The starting design was a helical minibinder of 81 residues, set against an HTH gntR-type domain-containing protein from Rhodobacterales.

Target: MNLPSSGRDDVRRTNADDVFGVLRDEIVSLDLIPGTKLSEADLARRFGVSRQPVREALIRLNHQRLVLVRPQQATVVCKISAKDILHSRFVRIAVEVEVARLACRNVTDRDLNALQHNLDKQEKAVEATDYRRFHTLDYRFHRLLCIAARAELIYRTVAESKQYVERICLLELAIPERFATTYQDHKAIFAALVERNSCEMEALLRVHLARLNGTLQSVRAQNPEFFDD

Starting binder: MLERLKRFFRFFMGDPISRRARRLDRAFERARSEGEMIRLIEAALEAAKKDDKRFADDLEEFLQFLRIYLGEDFLERVRRE

Co-folded model of the target and the binder:
């Protein structure tokens, strides 16, 4: 079997998993903006399920700080936390630098081919100004790096950290050069991986993730009502 | 192999997963072979080309992922089952 390891985590989907995934996507895409009230009864009707899987999904979203669940109060979509975004950046740097080191040691020609194919698709998404397609490809790029590192289980940590920044990235996307810059960063990171140059790859990842500071300040200034500080 | 392919599909599509990808994943529960699974994907791809370009692109990318990791002739081999 030549497939990369995907791990042995629970792959069975439940109604709670489906509700969680849809609501998380709607929150991070700003279809459900900060402050939106969420009713268990309305959601159960909307999803065609009982209230129990909705309750379970909301508990999971609360643990991820995407909604605020409190006794005797309406559940609401959380505002954006600048502190959480900066903590996410710290975690991403630590994890992604180690992924880079492992990838430089373990990468195969098949991994490089898969990454190159992904980058070709990213280029097309940039040319088409297709931010939703680009974000899907960005998540897949990072997953492929974890596969190249033989550390695919780490992808969940990377993906969970990325979700906290999705809202500010989306608010920034009115400026097309932002995801073009991300694409150029990914190309440079890939070139360093081809050379197996882990020091350069680390430096490029740090620059890439540092851009978040400027994005955060700009988006916060233009959208203060979405932030809790 | 079949169960491993189902897991990779869910992993590849699953974050975020669309309603169409979820429906296709549920259809895989009845597939008895890799060939049946691939035929389900190819049918969904042809339907998606008409009304959901992003889903069609995702399915094409998954099939290309399989060719890269399992060999260029993998899809042809399993279709013969």
């Amino acid at each position: 079997m030549n497939l990369p390891s995907s791990g042995r985590d629970d792959v069975r989907r439940t109604n709670a998993d489906d509700v969680f995934g849809v609501l998380r996507d709607e929150i991070v895409s700003l279809d459900l903006i900060p402050g939106t009230k969420l009713s268990e009864a309305d959601l159960a009707r909307r999803f065609g399920v009982s209230r129990q899987p909705v309750r379970e999904a909301l508990i999971r979203l609360n643990h991820q700080r995407l909604v605020l669940v409190r006794p005797q109060q309406a559940t609401v979509v959380c505002k954006i936390s600048a502190k959480d975004i900066l903590h996410s950046r710290f975690v991403r740097i630590a994890v992604e630098v180690e992924v880079a080191r492992l990838a430089c040691r373990n990468v195969t020609d098949r991994d490089l081919n898969a990454l190159q194919h992904n980058l070709d698709k990213q280029e097309k998404a940039v040319e088409a100004t297709d931010y939703r397609r680009f974000h899907t490809l960005d998540y897949r790029f990072h997953r492929l790096l974890c596969i190249a590192a033989r550390a695919e289980l780490i992808y969940r940590t990377v993906a969970e950290s990325k979700q906290y920044v999705e809202r500010i990235c989306l608010l920034e996307l009115a400026i097309p050069e932002r995801f073009a810059t991300t694409y150029q960063d990914h190309k440079a990171i890939f070139a360093a991986l081809v050379e197996r140059n882990s020091c350069e790859m680390e430096a490029l990842l740090r620059v890439h993730l540092a851009r978040l500071n400027g994005t955060l300040q700009s988006v916060r200034a233009q959208n203060p009502e979405f932030f809790d500080d | 192999m079949l169960e491993r392919l189902k897991r990779f599909f869910r992993f590849f599509m699953g974050d975020p997963i669309s309603r169409r990808a979820r429906r296709l994943d549920r259809a895989f529960e009845r597939a008895r072979s890799e060939g049946e699974m691939i035929r389900l994907i190819e049918a969904a791809l042809e339907a998606a080309k008409k009304d959901d370009k992003r889903f069609a692109d995702d399915l094409e990318e998954f099939l290309q992922f399989l060719r890269i990791y399992l060999g260029e002739d993998f899809l042809e081999r399993v279709r013969r089952e």

The binder's helix 4 ran along the target, with acidic D58 and E61 facing target R133 and R140, and I68 and Y69 lying against target R110 and A114. Helix 1 added F11 and F12 near target R143 and R140. Nothing was measured in the lab: both the structures and the verdict on each replacement came from computer prediction.

The first step was D58A, at a helix 4 aspartate that formed salt bridges with target R133 and R140. The variant was a far poorer predicted binder. It could not be placed reliably on the target, probably because alanine left those arginines short of a negative partner.

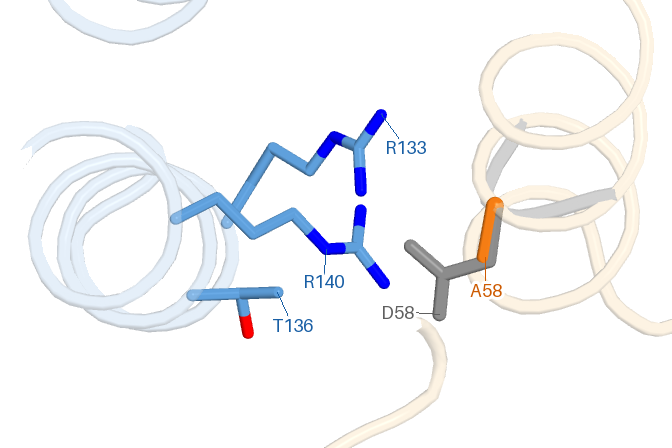
D58A laid onto the earlier pose near target R133 and R140, with the old side chain gray, the new one orange and target residues blue. In every panel, a dashed line is a polar contact in that particular model; the text goes by what most predictions agree on, which may be fewer bonds.

Next, E61D shortened the glutamate that paired with the same arginines. It ranked better and became the current lead. D61 kept those salt bridges and added one to target K121, suggesting that the shorter acid sat more neatly among the positive charges.

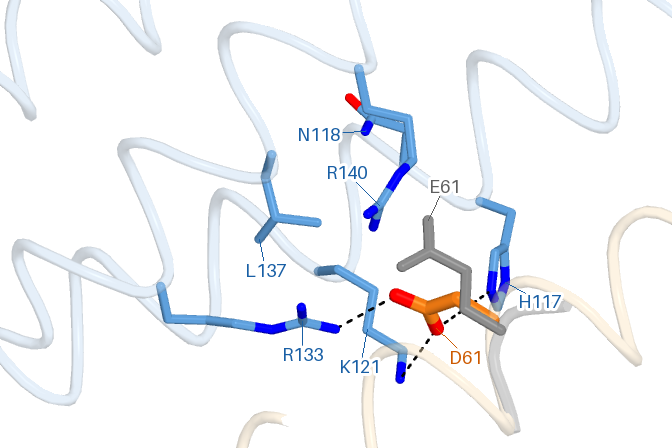
E61D with target K121, R133 and R140.

In helix 1, F11E replaced a ring resting on target R143, I147 and E152. This was predicted to diminish binding. The glutamate paired with R143, but lost the packing and brought its charge close to E152, apparently a poor trade.

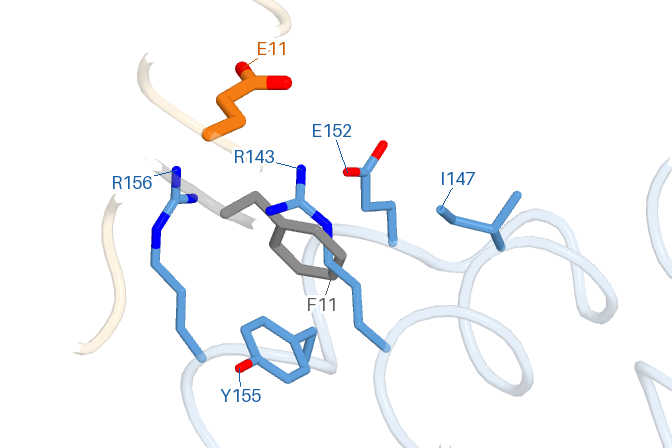
F11E beside target R143, I147 and E152.

D61L and I68A came together, altering the acid among the target's basic residues and an isoleucine lying against target R110, N113 and A114. The pair ranked far worse, with no dependable pose. Lost charge pairing, lost nonpolar bulk or both could have been responsible.

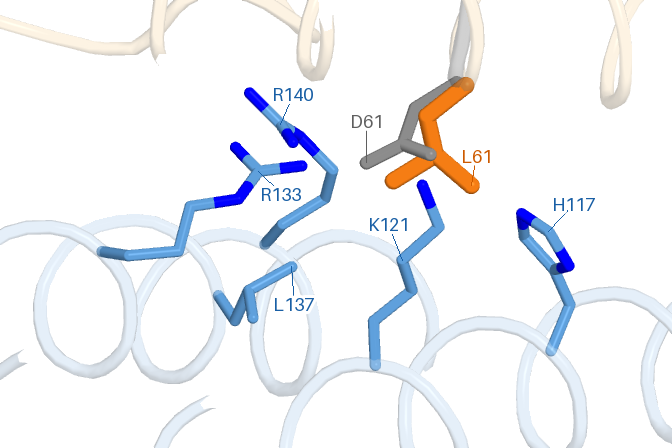
D61L laid onto the earlier pose, near target K121, R133 and R140.

The following step combined Q64P and Y69I in helix 4. Q64 had leaned on target H117, while Y69 lay against target R110 and A114 and hydrogen-bonded to D111. The variant came out far behind in the prediction, its position uncertain. Proline tends to disrupt helices and isoleucine lacks tyrosine's hydroxyl, so either was a plausible cause.

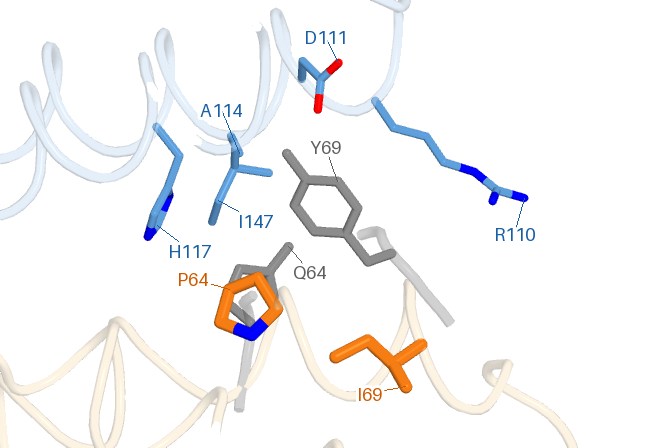
Q64P and Y69I laid onto the earlier pose, near target R110, D111, A114 and H117.

I68V trimmed one methyl group from the side chain touching target R110, N113 and A114. The result was a much poorer predicted binder. Valine retained only A114, and binder F11 lost its backbone hydrogen bond to target R143. Isoleucine's reach seemed to help seat the wider interface.

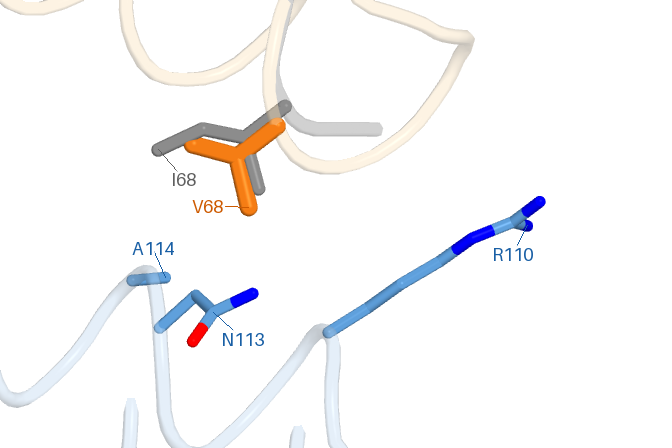
I68V against target R110, N113 and A114.

R22M and Y69V changed a helix 2 arginine that touched target G21 and paired with target D25, along with the tyrosine bonded to target D111. Together they were predicted to diminish binding sharply, and no trustworthy pose emerged. A salt bridge and an aromatic ring went at once, so their effects could not be separated.

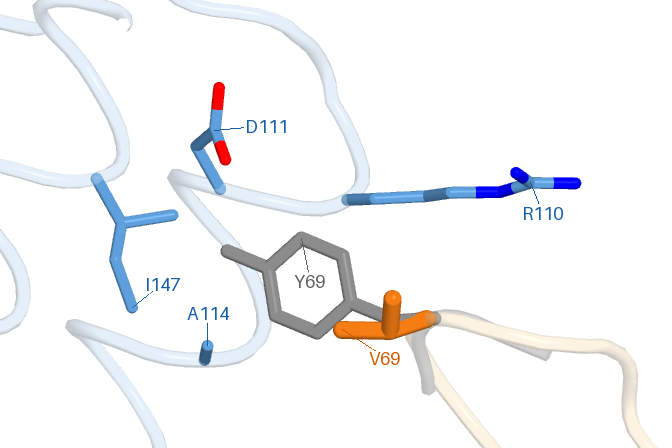
Y69V laid onto the earlier pose, near target R110, D111 and A114.

Another step joined R54A with I68L. In helix 4, R54 had paired with target D130 and rested on R132, while I68 covered target R110, N113 and A114. This design ranked much worse. A54 only grazed target R133. L68 kept A114 and made a backbone hydrogen bond to R110, but lost N113, and binder Y69 slipped off A114. Leucine's different branching may have fitted poorly, though it was not tested alone.

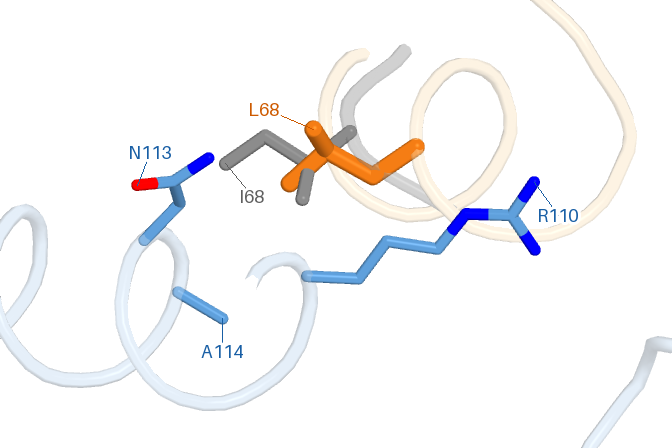
I68L with target R110, N113 and A114.

R54D then reversed the charge facing target D130. The predicted ranking hardly moved, and the current lead stayed. D54 sat near a like charge at little apparent cost, implying that the salt bridge was dispensable and that I68L was the likelier problem in the previous step.

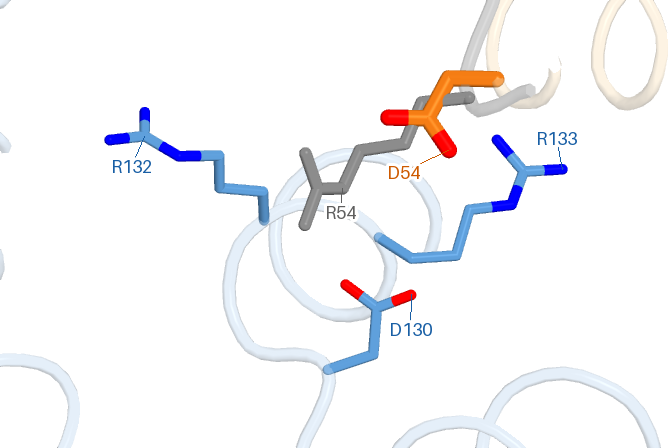
R54D near target D130, R132 and R133.

F12W and P16R changed a helix 1 ring lying on target R140 and a loop proline that brushed target E166. They came out about level in the prediction and were not kept. W12 stayed on R140 and gained a backbone hydrogen bond to target R143, while R16 skimmed target D25 and T136. Binder D58 lost its salt bridge to target R133, so gains and losses may have cancelled.

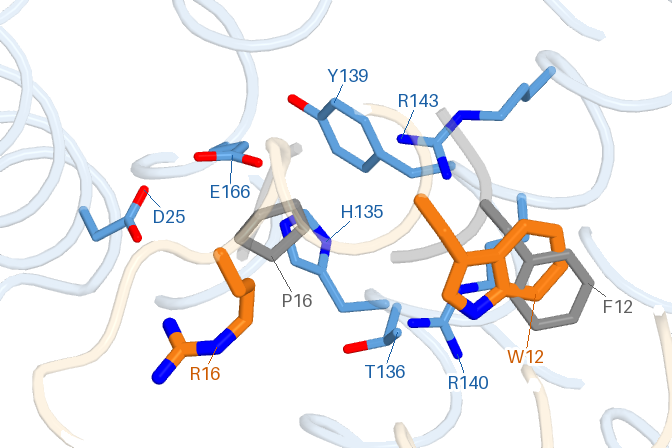
F12W and P16R with target D25, T136, R140 and R143.

F12Y and I17S altered the same ring on target R140 and a loop isoleucine in faint contact with target D25. The combination was predicted to boost binding and became the current lead. In a shifted pose, Y12 lay against target R140 and L144, with backbone hydrogen bonds to R140 and R143, and S17 hydrogen-bonded to D25. Either may have helped, and together they apparently outweighed the loss of binder D61's salt bridges to target K121 and R133.

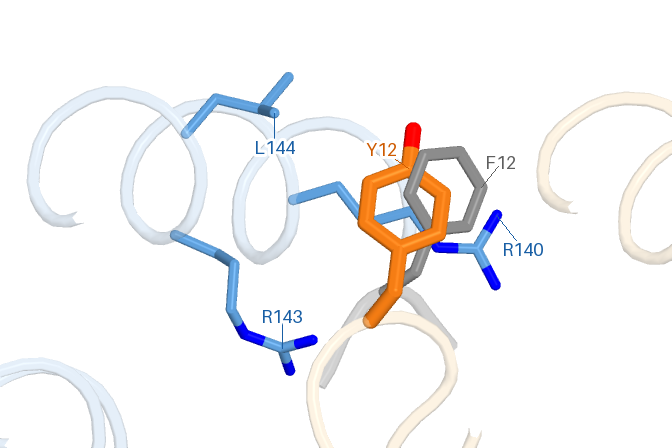
F12Y beside target R140, R143 and L144.

M13F and A27E followed, at a helix 1 methionine that grazed target R140 and R143 and a helix 2 alanine with no lasting target contact. The variant fell far behind in the prediction. The new residues' own contacts were essentially unchanged and did not explain this, although the binder moved and its Y12 left target L144.

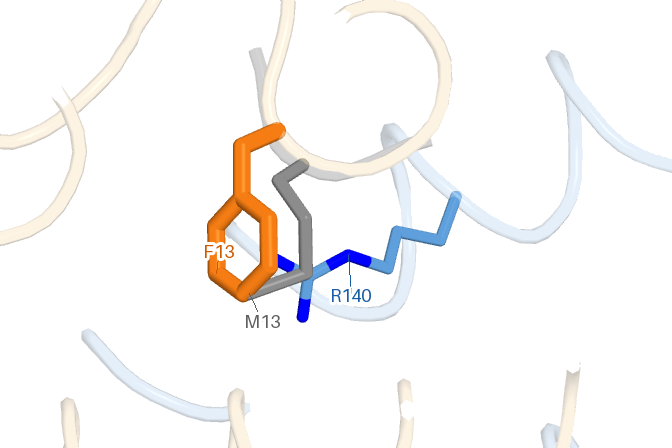
M13F next to target R140.

D15P and E29D replaced a loop aspartate paired with target R24 and a helix 2 glutamate at the fringe of target R13. This design ranked worse. Neither new residue held a target contact, and as the pose shifted, binder Y12 again left target L144. The missing salt bridge or a stiffer loop could have contributed.

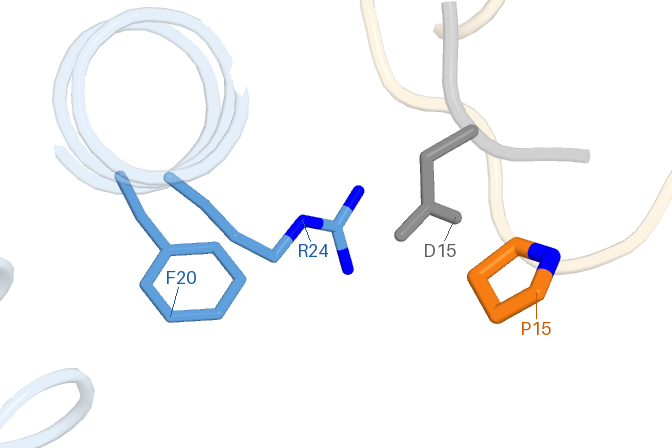
D15P near target F20 and R24.

E60D shortened a helix 4 glutamate that had no persistent target partner. It gave a poorer predicted binder. D60 just reached target K121 and the pose moved, but the contacts offered no clear reason. Aspartate's weaker preference for helices was one possibility.

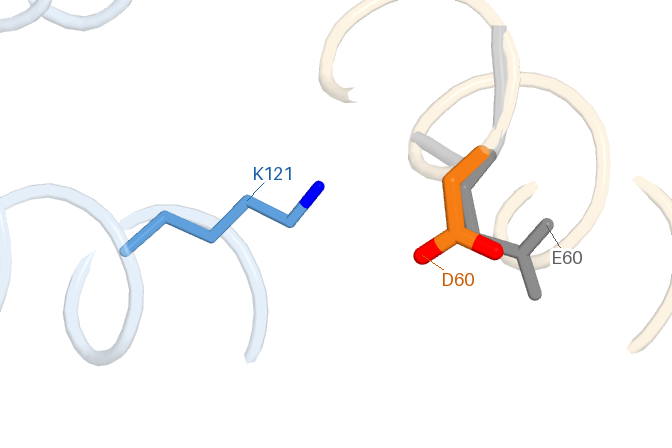
D60 from the E60D replacement beside target K121.

R26W and Q64S changed the helix 2 arginine paired with target D18 and the glutamine on target H117. The prediction put this variant far behind. S64 still met H117, but W26 merely brushed target D9. The binder shifted, losing salt bridges to target R24 and D130 while regaining those to K121 and R133. Giving up the D18 pairing was a plausible, unisolated cause.

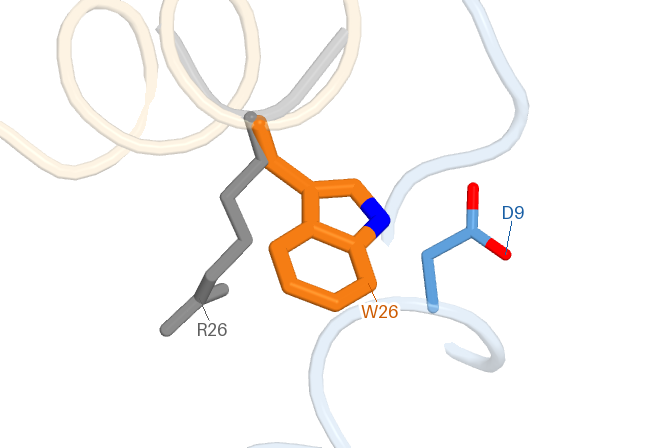
R26W near target D9, with the old binder laid onto the new pose.

E42D and F65L replaced a helix 3 glutamate without steady target contacts and a helix 4 ring resting on target L144 and I147. The pair came out ahead in the prediction and became the current lead. D42 stayed clear of the target, whereas L65 settled against target A114, and binder D58 gained packing on target R140. The smaller leucine may have let helix 4 sit more comfortably, though E42D could have contributed.

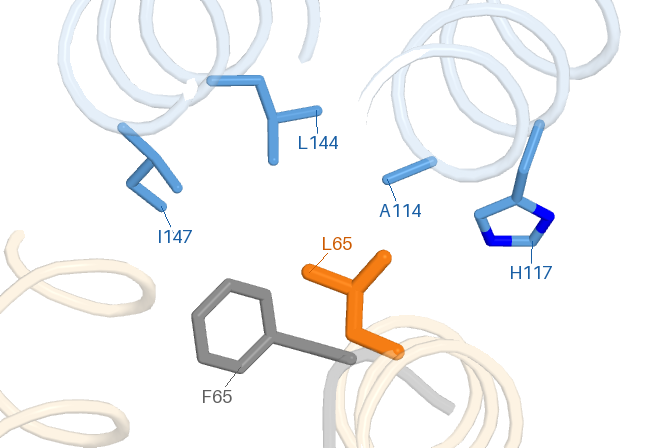
F65L among target A114, H117, L144 and I147.

That design was the best overall. Carrying E61D, F12Y, I17S, E42D and F65L, it ranked far better than the start, with a confidently predicted interface.

Final binder: MLERLKRFFRFYMGDPSSRRARRLDRAFERARSEGEMIRLIDAALEAAKKDDKRFADDLEDFLQLLRIYLGEDFLERVRRE

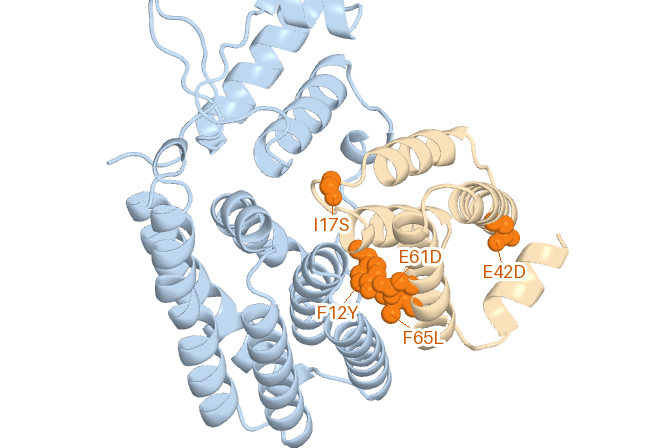
The final complex, with the target pale blue, the binder pale orange and side chains that differ from the start as orange spheres.

For this target, the predictions favored acids at binder positions 58 and 61, facing the basic patch around target R133 and R140, with aspartate preferred at 61. They favored isoleucine at 68 against target R110, N113 and A114, and an aromatic ring over an acid at 11, against target R143, I147 and E152. Tyrosine at 12, serine at 17 and leucine at 65 were supported only as parts of pairs. So was keeping binder Y69, R26 and D15, which had reached target D111, D18 and R24 respectively. Position 54 tolerated either charge. The changes to avoid were removing the acid at 58, shrinking 68 and putting negative charge at 11, with caution also warranted over proline in helix 4 and replacements just outside the interface, where even E60D lowered predicted binding.